# Nanobody design against an Hpt domain-containing protein from a Xanthomonadales bacterium

Target sequence: MTRLSSEAQAQQARLQQKYFDSLPAKRASLAGDWERVQSSDWSDAALAALKAGVHRLAGSAGSYGFDQLGEAAAQLESSLRSGSGAAGFRELIGRQVRELQQALDDGESMACLPRTSKHR

Starting nanobody, numbered sequentially along the chain like the target: QVQLVESGGGLVQAGGSLRLSCAASGSIDGVLRAGWYRQAPGKQRELVAAIYSNGILEYADSVKGRFTLSRDNAKNTVYLQMNSLKPEDTAVYYCNVVDDGAYWGQGTQVTVSS

Structure prediction before any mutation:
Amino acid sequence: MTRLSSEAQAQQARLQQKYFDSLPAKRASLAGDWERVQSSDWSDAALAALKAGVHRLAGSAGSYGFDQLGEAAAQLESSLRSGSGAAGFRELIGRQVRELQQALDDGESMACLPRTSKHR
Amino acid sequence: QVQLVESGGGLVQAGGSLRLSCAASGSIDGVLRAGWYRQAPGKQRELVAAIYSNGILEYADSVKGRFTLSRDNAKNTVYLQMNSLKPEDTAVYYCNVVDDGAYWGQGTQVTVSS
Repeated sequence: MTRLSSEAQAQQARLQQKYFDSLPAKRASLAGDWERVQSSDWSDAALAALKAGVHRLAGSAGSYGFDQLGEAAAQLESSLRSGSGAAGFRELIGRQVRELQQALDDGESMACLPRTSKHR
Repeated sequence: QVQLVESGGGLVQAGGSLRLSCAASGSIDGVLRAGWYRQAPGKQRELVAAIYSNGILEYADSVKGRFTLSRDNAKNTVYLQMNSLKPEDTAVYYCNVVDDGAYWGQGTQVTVSS
């Protein structure tokens, strides 16, 4: 097994910190997309915007060590892809948006913690 | 990885105007958020203005009506037009861009004299 060099480990930690610092913006963007879905009475345009933001989260979070966030985003993305014809669609999306919001909040609450390497 | 370079800061009298520029080393088209933070001596860094890819604009209450954020995707540049400047606007202003991660410039000093 090859371990990363100390320079590579430092680079990874810096990238994870930059992702961590981005979480408040991601939460605000999700909240805005969700507000537009509700206020537009679930228009196709608002759903497409929500799906795009969720897709970005699903594609990135796990690579930066935010597995719960990535999983919540992937679940919501899958539900959005299945389409609005399914029974209980709006209730499912609402619940999964709340779960994704919670995962973002959980990730952000770690902002007061020391750097990721502190308790190795 | 995106590098950000701020310019346009300086010393100005109260009531004056400044325009800050933030040049990005790569495309800012499609980034999640671009904007400006500021930090005054002895205070925490605070959001001043931001624009999101979904069209949301945020302004701090203290700057609404006086500051205008804009973006030129062709030049990969974010601007902050600051009018009716007050001494309490004195701070280091930081450009901030969020994509997968959050990226910061080194800051530009704005000093507003009474």

Every structure and outcome here is a computed prediction, and none has been measured in a laboratory.

## 1. Gly55Tyr

Gly55Tyr, in CDR2, gives a large predicted loss against the reference, the best design so far, which here is the starting nanobody. The glycine only grazes the target's Arg36, and with tyrosine in its place the model finds no reliable binding pose. A bulky ring may crowd this loop, or the backbone may need a shape that glycine adopts most easily. Gly55 stays.

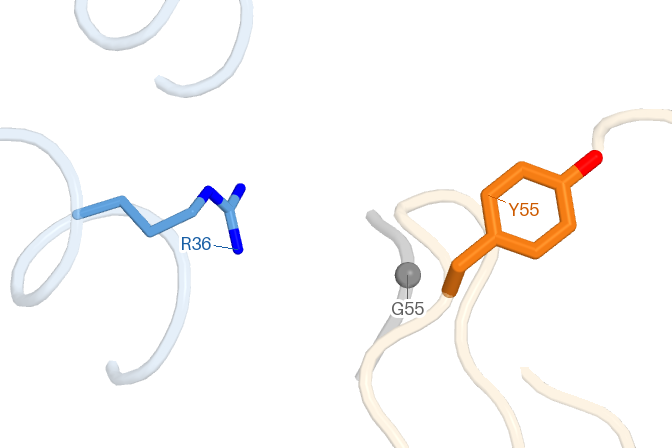
Gly55Tyr beside the target's Arg36, with the old side chain in gray, the new one in orange and target residues in blue. Each close-up shows one of several predicted models, with close polar atoms joined by dashes; some don't hold up in repeat predictions, and the text doesn't count them.

## 2. Gly55Ser

With Gly55Ser, predicted affinity falls, though less steeply than with tyrosine. Again the model cannot place the nanobody with confidence. Serine is small, so bulk alone is an unlikely explanation. Both mutants fit the idea that CDR2 relies on glycine's backbone freedom, with a larger side chain adding to the cost. The reference is unchanged.

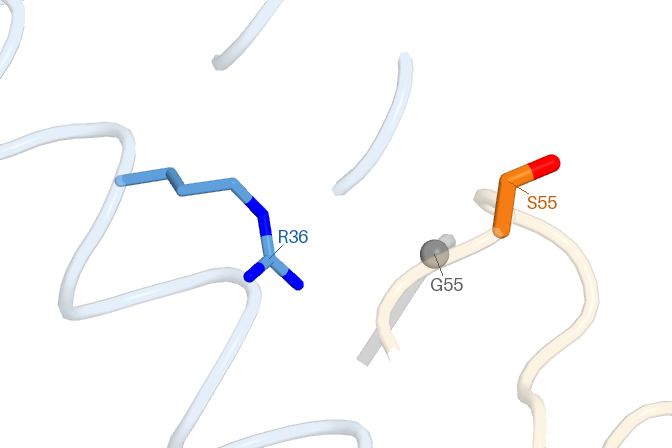
Gly55Ser with the target's Arg36.

## 3. Val31Ile

Val31Ile, in CDR1, leaves predicted affinity about level. Valine sits at the fringe of the target's Arg56, and isoleucine holds no persistent contact with the target. The extra carbon appears to find no surface to cover, and the edit is not kept.

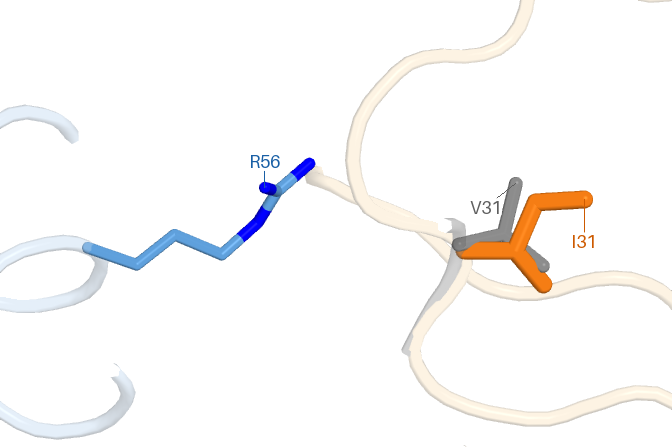
Val31Ile with the target's Arg56.

## 4. Leu57Thr

The CDR2 mutant Leu57Thr is predicted to bind about as tightly as the reference. Neither side chain stays in contact with the target, which probably explains why a smaller, more polar residue makes so little difference. The nanobody retains Leu57.

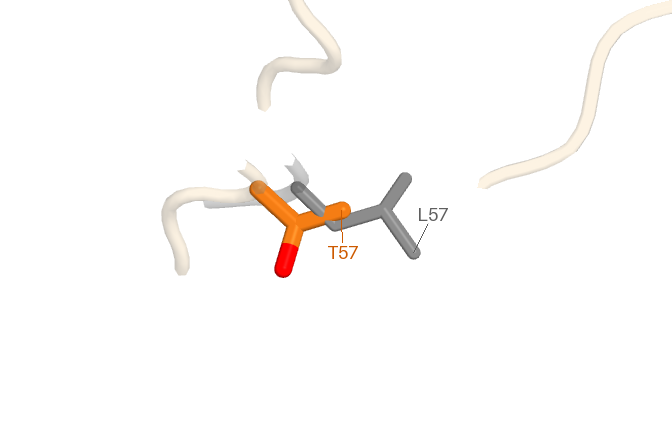
Leu57Thr, with no target residue near enough to be drawn.

## 5. Gly101Ala

Gly101Ala, in CDR3, is predicted to destabilize the complex. The glycine lies lightly against the target's Lys18, Tyr19 and Ser22, while the alanine mutant has no dependable pose from which to read contacts. One possibility is that a methyl group restricts the loop while burying too little surface to pay for it. The edit is dropped.

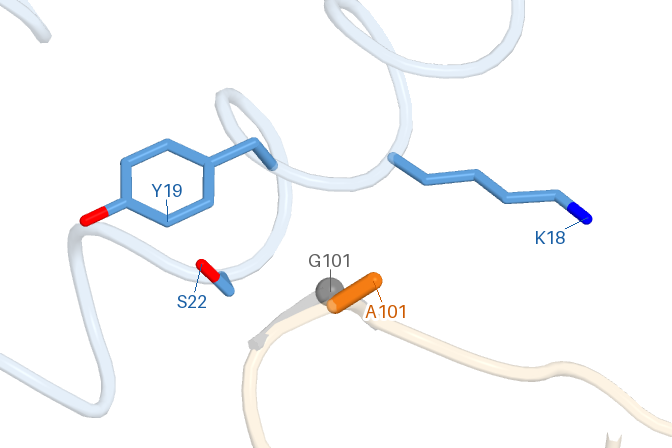
Gly101Ala with the target's Lys18, Tyr19 and Ser22.

## 6. Ile56Asp

Ile56Asp, in CDR2, brings a predicted gain. Isoleucine rests against the target's Gly32, whereas aspartate forms a salt bridge with the target's Arg36, one helical turn further on. The nanobody's Asn54 loses its backbone hydrogen bond to that arginine, but the exchange is favorable overall. A carboxylate seems to suit a position within reach of a positive charge better than a hydrocarbon does. This mutant becomes the reference.

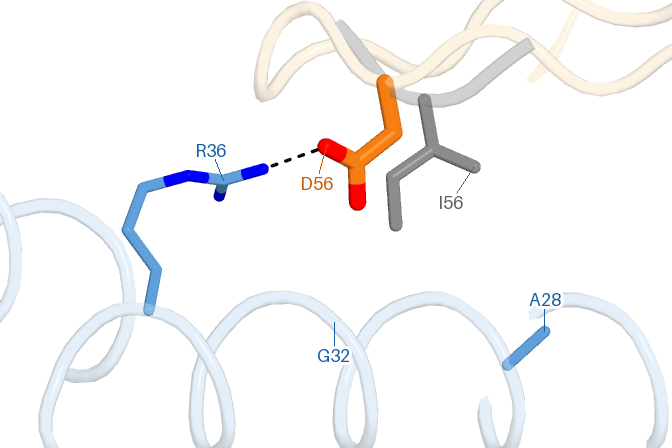
Ile56Asp with the target's Ala28, Gly32 and Arg36.

## 7. Gly101Leu

Predicted affinity rises sharply with Gly101Leu. Where glycine only skims the surface, leucine nestles against the target's Lys18, Tyr19 and Tyr64. Two aromatic rings and the aliphatic stem of a lysine make good surroundings for a branched hydrophobic side chain. The nanobody gives up two other contacts, Asp100 with the target's Tyr64 and Tyr103 with the target's Lys18, so leucine in effect takes over both partners.

The contrast with alanine suggests that a side chain here pays off only when it is long enough to reach this patch, although alanine was tested before Asp56 was present. Leu101 joins Asp56 in the reference.

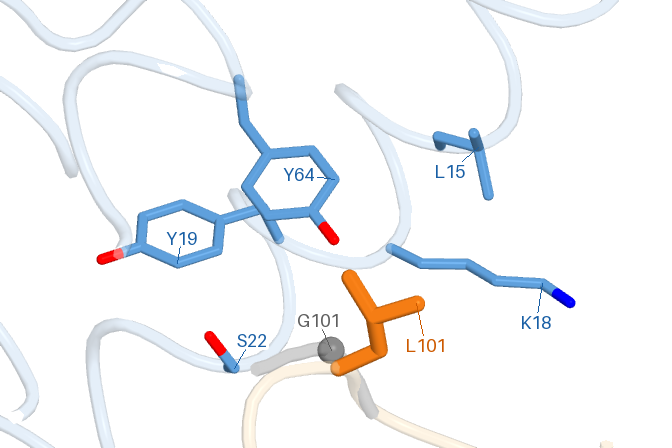
Gly101Leu with the target's Leu15, Lys18, Tyr19, Ser22 and Tyr64.

## 8. Val98Arg

The CDR3 mutant Val98Arg is predicted to bind far more weakly. Valine fits against the target's Ser22 and Ala25, two small residues on the face of a helix, and arginine leaves the model without a trustworthy pose. A long, charged side chain probably has too little room there, and it would add positive charge near the target's Lys18 and Lys26. Val98 is retained.

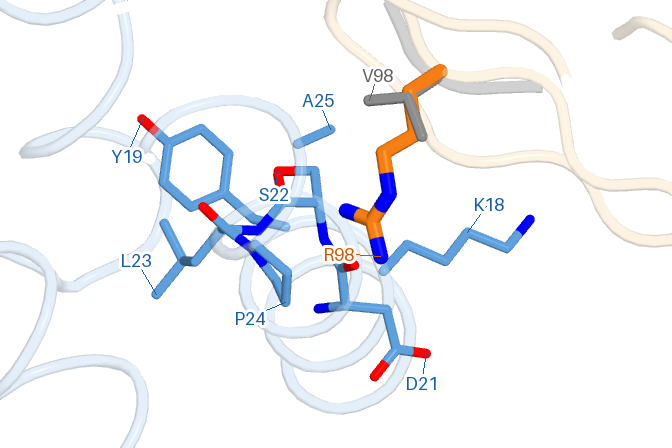
Val98Arg, with the mutant laid onto the earlier design's pose, beside the target's Lys18, Tyr19 and Asp21 through Ala25.

## 9. Arg33Gln

Arg33Gln, in CDR1, makes no appreciable difference to predicted affinity. Glutamine lies against the target's Ala25 just as arginine does, so this contact does not need a positive charge. A salt bridge between the nanobody's Asp100 and the target's Arg56 disappears without evident cost. The reference keeps Arg33.

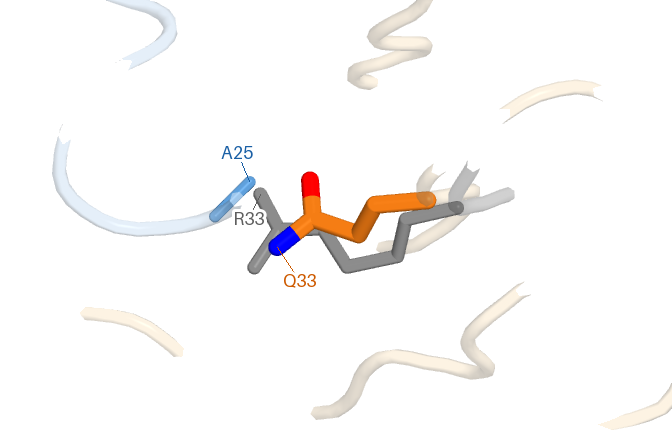
Arg33Gln with the target's Ala25.

## 10. Leu32Phe

Leu32Phe, in CDR1, is predicted to stabilize the complex. Leucine contacts the target's Ala25, Lys26 and Ser29, all on one helix. Phenylalanine keeps Lys26 and reaches the target's Arg56 and Leu57 on another helix. The broad ring plausibly fills the space between the two, meeting leucine and the long stems of the two basic residues.

Elsewhere, the nanobody's Gly30 regains a backbone hydrogen bond to the target's Arg56 that the starting design also makes. The nanobody's Asp100 picks up the target's Ser60, while its Tyr52 loses the target's Ala25. These adjustments may share in the effect. Phe32 is carried forward with Asp56 and Leu101.

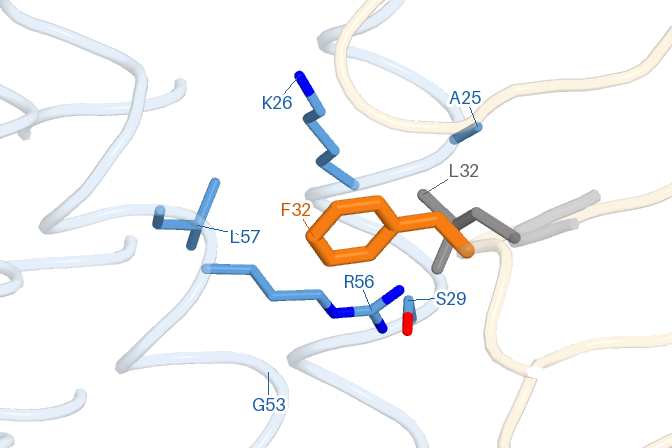
Leu32Phe with the target's Ala25, Lys26, Ser29, Gly53, Arg56 and Leu57.

## 11. Asp56Ile

Asp56Ile, which restores the starting residue in CDR2, produces a large predicted loss. Isoleucine still touches the target's Arg36, but it cannot form the salt bridge that aspartate makes. The same preference now appears in both directions and in two backgrounds, which supports the inference that the charge pairing matters more than mere contact. Asp56 remains.

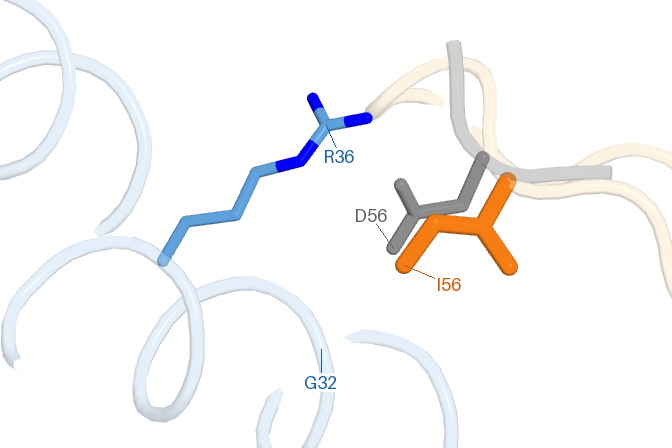
Asp56Ile with the target's Gly32 and Arg36.

## 12. Ala102Leu

Predicted affinity holds roughly steady with Ala102Leu, in CDR3. Both residues sit against the target's Asp21 and Ser22, but the mutant lacks alanine's backbone-to-backbone hydrogen bond with the target's Lys18. The nanobody's Phe32 also gains a contact with the target's Gly53. These changes may cancel, and the polar neighbors probably offer a larger hydrophobic group little reward. The edit is not adopted.

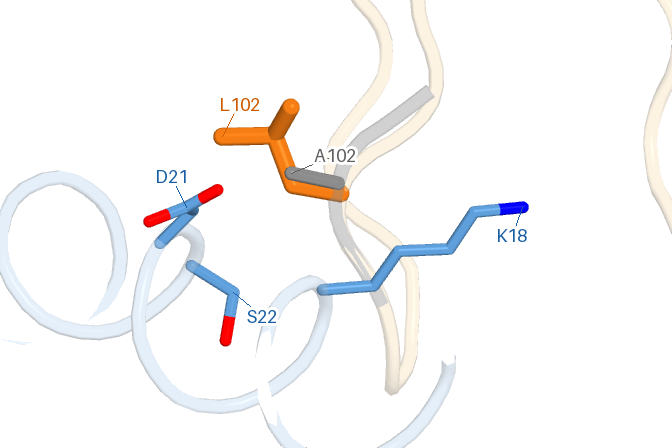
Ala102Leu with the target's Lys18, Asp21 and Ser22.

## 13. Arg33Glu

Arg33Glu is predicted to destabilize the complex severely. Glutamate preserves the contact with the target's Ala25, and the differences show up elsewhere. The nanobody's Phe32 loses the target's Leu57, its Tyr52 loses the target's Ser29, and its Asn54 no longer hydrogen-bonds to the target's Asp33. A new hydrogen bond from the nanobody's Ser53 to the target's Ser29 does not make up for them.

Since neutral glutamine is tolerated, albeit before Phe32 was introduced, losing the positive charge is unlikely to be the whole cause. Position 33 may help to seat CDR1 and CDR2. The reference stands.

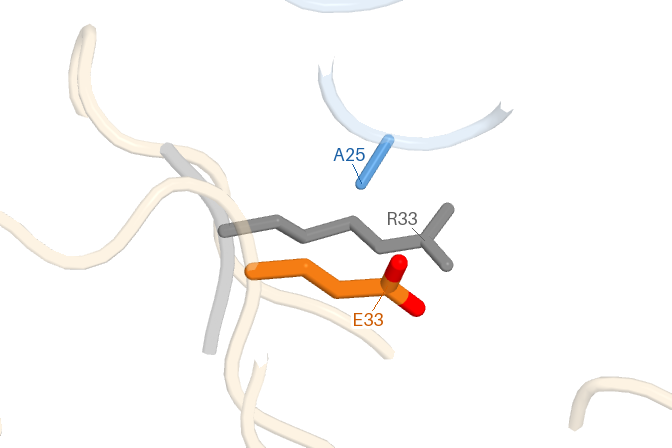
Arg33Glu with the target's Ala25.

## 14. Tyr52Leu

With Tyr52Leu, in CDR2, predicted affinity falls steeply. Tyrosine covers the target's Ala28 and Ser29, which leucine hardly reaches. Small residues leave a shallow stretch of helix that a flat ring can probably cover better than a shorter, branched side chain. The hydrogen bond from the nanobody's Ser53 to the target's Ser29 appears again, and again does not compensate. Tyr52 is kept.

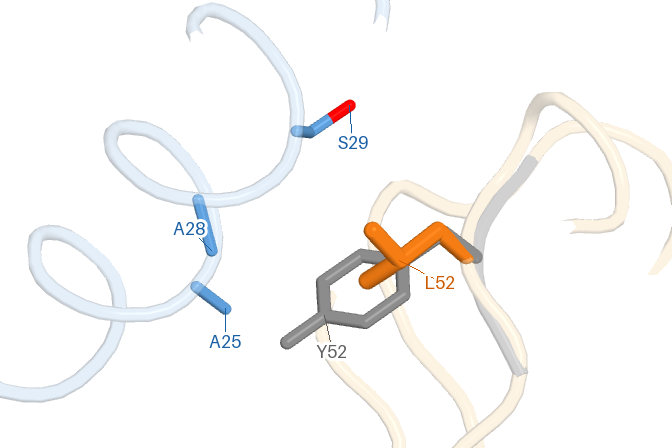
Tyr52Leu with the target's Ala25, Ala28 and Ser29.

## 15. Val98Ile

Val98Ile is predicted to be essentially neutral. Isoleucine keeps valine's contacts with the target's Ser22 and Ala25 and extends to the target's Lys26, but the added contact brings no clear benefit. Taken with the arginine mutant, this suggests a site suited to a compact, nonpolar side chain, with room for one more carbon. The reference continues with valine.

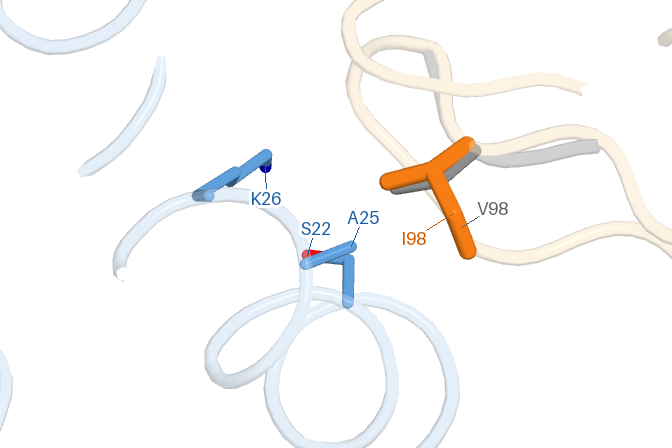
Val98Ile with the target's Ser22, Ala25 and Lys26.

## 16. Phe32Asp

The Phe32Asp mutant is predicted to bind much more weakly. The ring that lies against the target's Lys26, Arg56 and Leu57 is gone, and the model no longer settles on a pose. Two basic neighbors might seem to invite an acid, but aspartate is short and costly to strip of water. The order of phenylalanine, then leucine, then aspartate suggests that this site rewards hydrophobic surface. Phe32 stays.

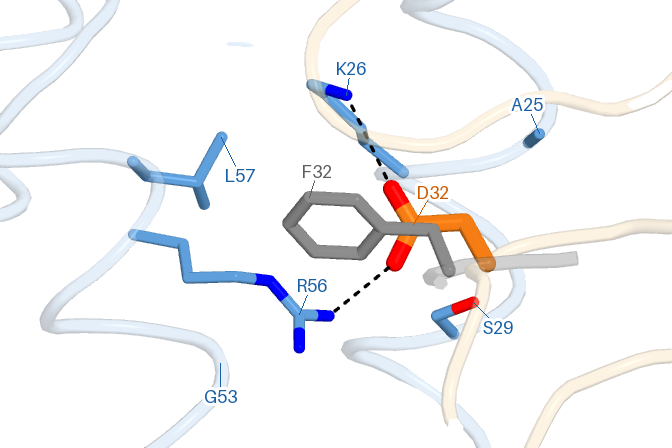
Phe32Asp with the target's Ala25, Lys26, Ser29, Gly53, Arg56 and Leu57.

## 17. Arg33Lys

Arg33Lys carries a large predicted loss. The binding pose shifts, and lysine hydrogen-bonds to the target's Ser63 in place of arginine's contact with the target's Ala25. As with glutamate, the nanobody's Phe32, Tyr52 and Asn54 lose their respective contacts with the target's Leu57, Ser29 and Asp33.

Charge alone cannot explain this position, because lysine keeps it and fares badly while glutamine removes it and is tolerated. The contacts do not reveal why those two differ. The edit is discarded.

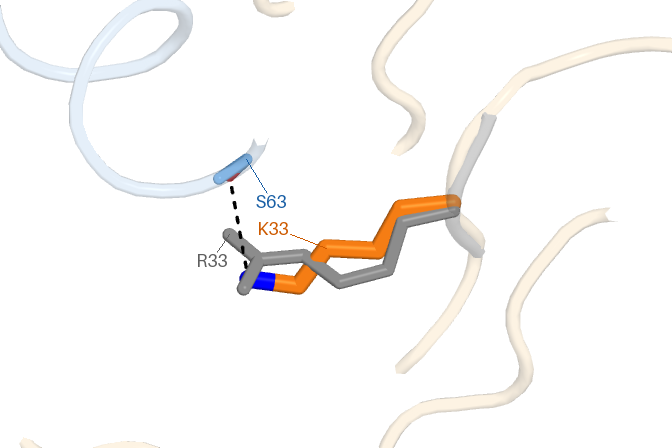
Arg33Lys with the target's Ser63, with the old binder laid onto the new pose.

## The final design and what the target favors

The best design overall combines Leu32Phe, Ile56Asp and Gly101Leu. It is predicted to bind far more tightly than the starting nanobody, and its interface is modelled with confidence.

Final sequence: QVQLVESGGGLVQAGGSLRLSCAASGSIDGVFRAGWYRQAPGKQRELVAAIYSNGDLEYADSVKGRFTLSRDNAKNTVYLQMNSLKPEDTAVYYCNVVDDLAYWGQGTQVTVSS

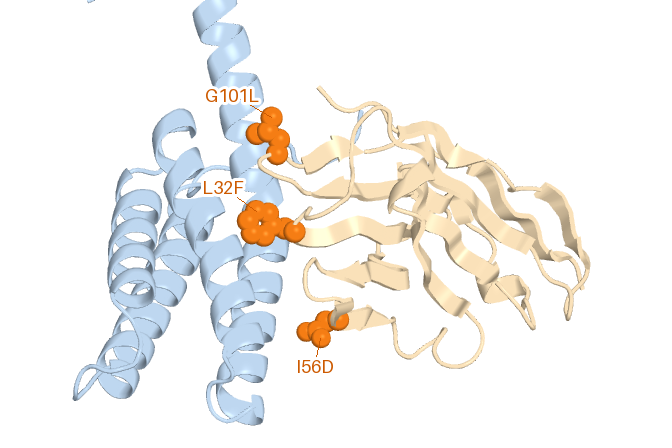
The whole final complex, with the target in pale blue, the nanobody in pale orange and the side chains that differ from the start as orange spheres.

The predictions favor two hydrophobic anchors and one well-placed acid on this helical surface. The nanobody's position 101 does best with leucine, long enough to reach the target's Lys18, Tyr19 and Tyr64. Its position 32 favors an aromatic ring among the target's Lys26, Arg56 and Leu57. Its position 56 favors aspartate, paired with the target's Arg36.

Around these, the predictions support keeping the nanobody's Tyr52 over the target's Ala28 and Ser29, valine or isoleucine at 98 against the target's Ser22 and Ala25, glycine at 55 and arginine at 33. The final model also has polar contacts from the nanobody's Gly30 and Asp99 to the target's Arg56, from Asn54 to the target's Asp33 and Arg36, and from Asp100 to the target's Lys26. None of those four nanobody residues is edited, so their individual worth is untested.

The predictions argue against aspartate at the nanobody's position 32, arginine at 98, glutamate or lysine at 33, leucine at 52, isoleucine at 56, alanine at 101, and serine or tyrosine at 55. The edits tried at 31, 57 and 102 offer no predicted benefit. Above all, the predictions favor matching each side chain to what it can reach: a nearby arginine of the target rewards an acid at position 56, whereas the one beside position 32 appears to serve better as a surface for a ring.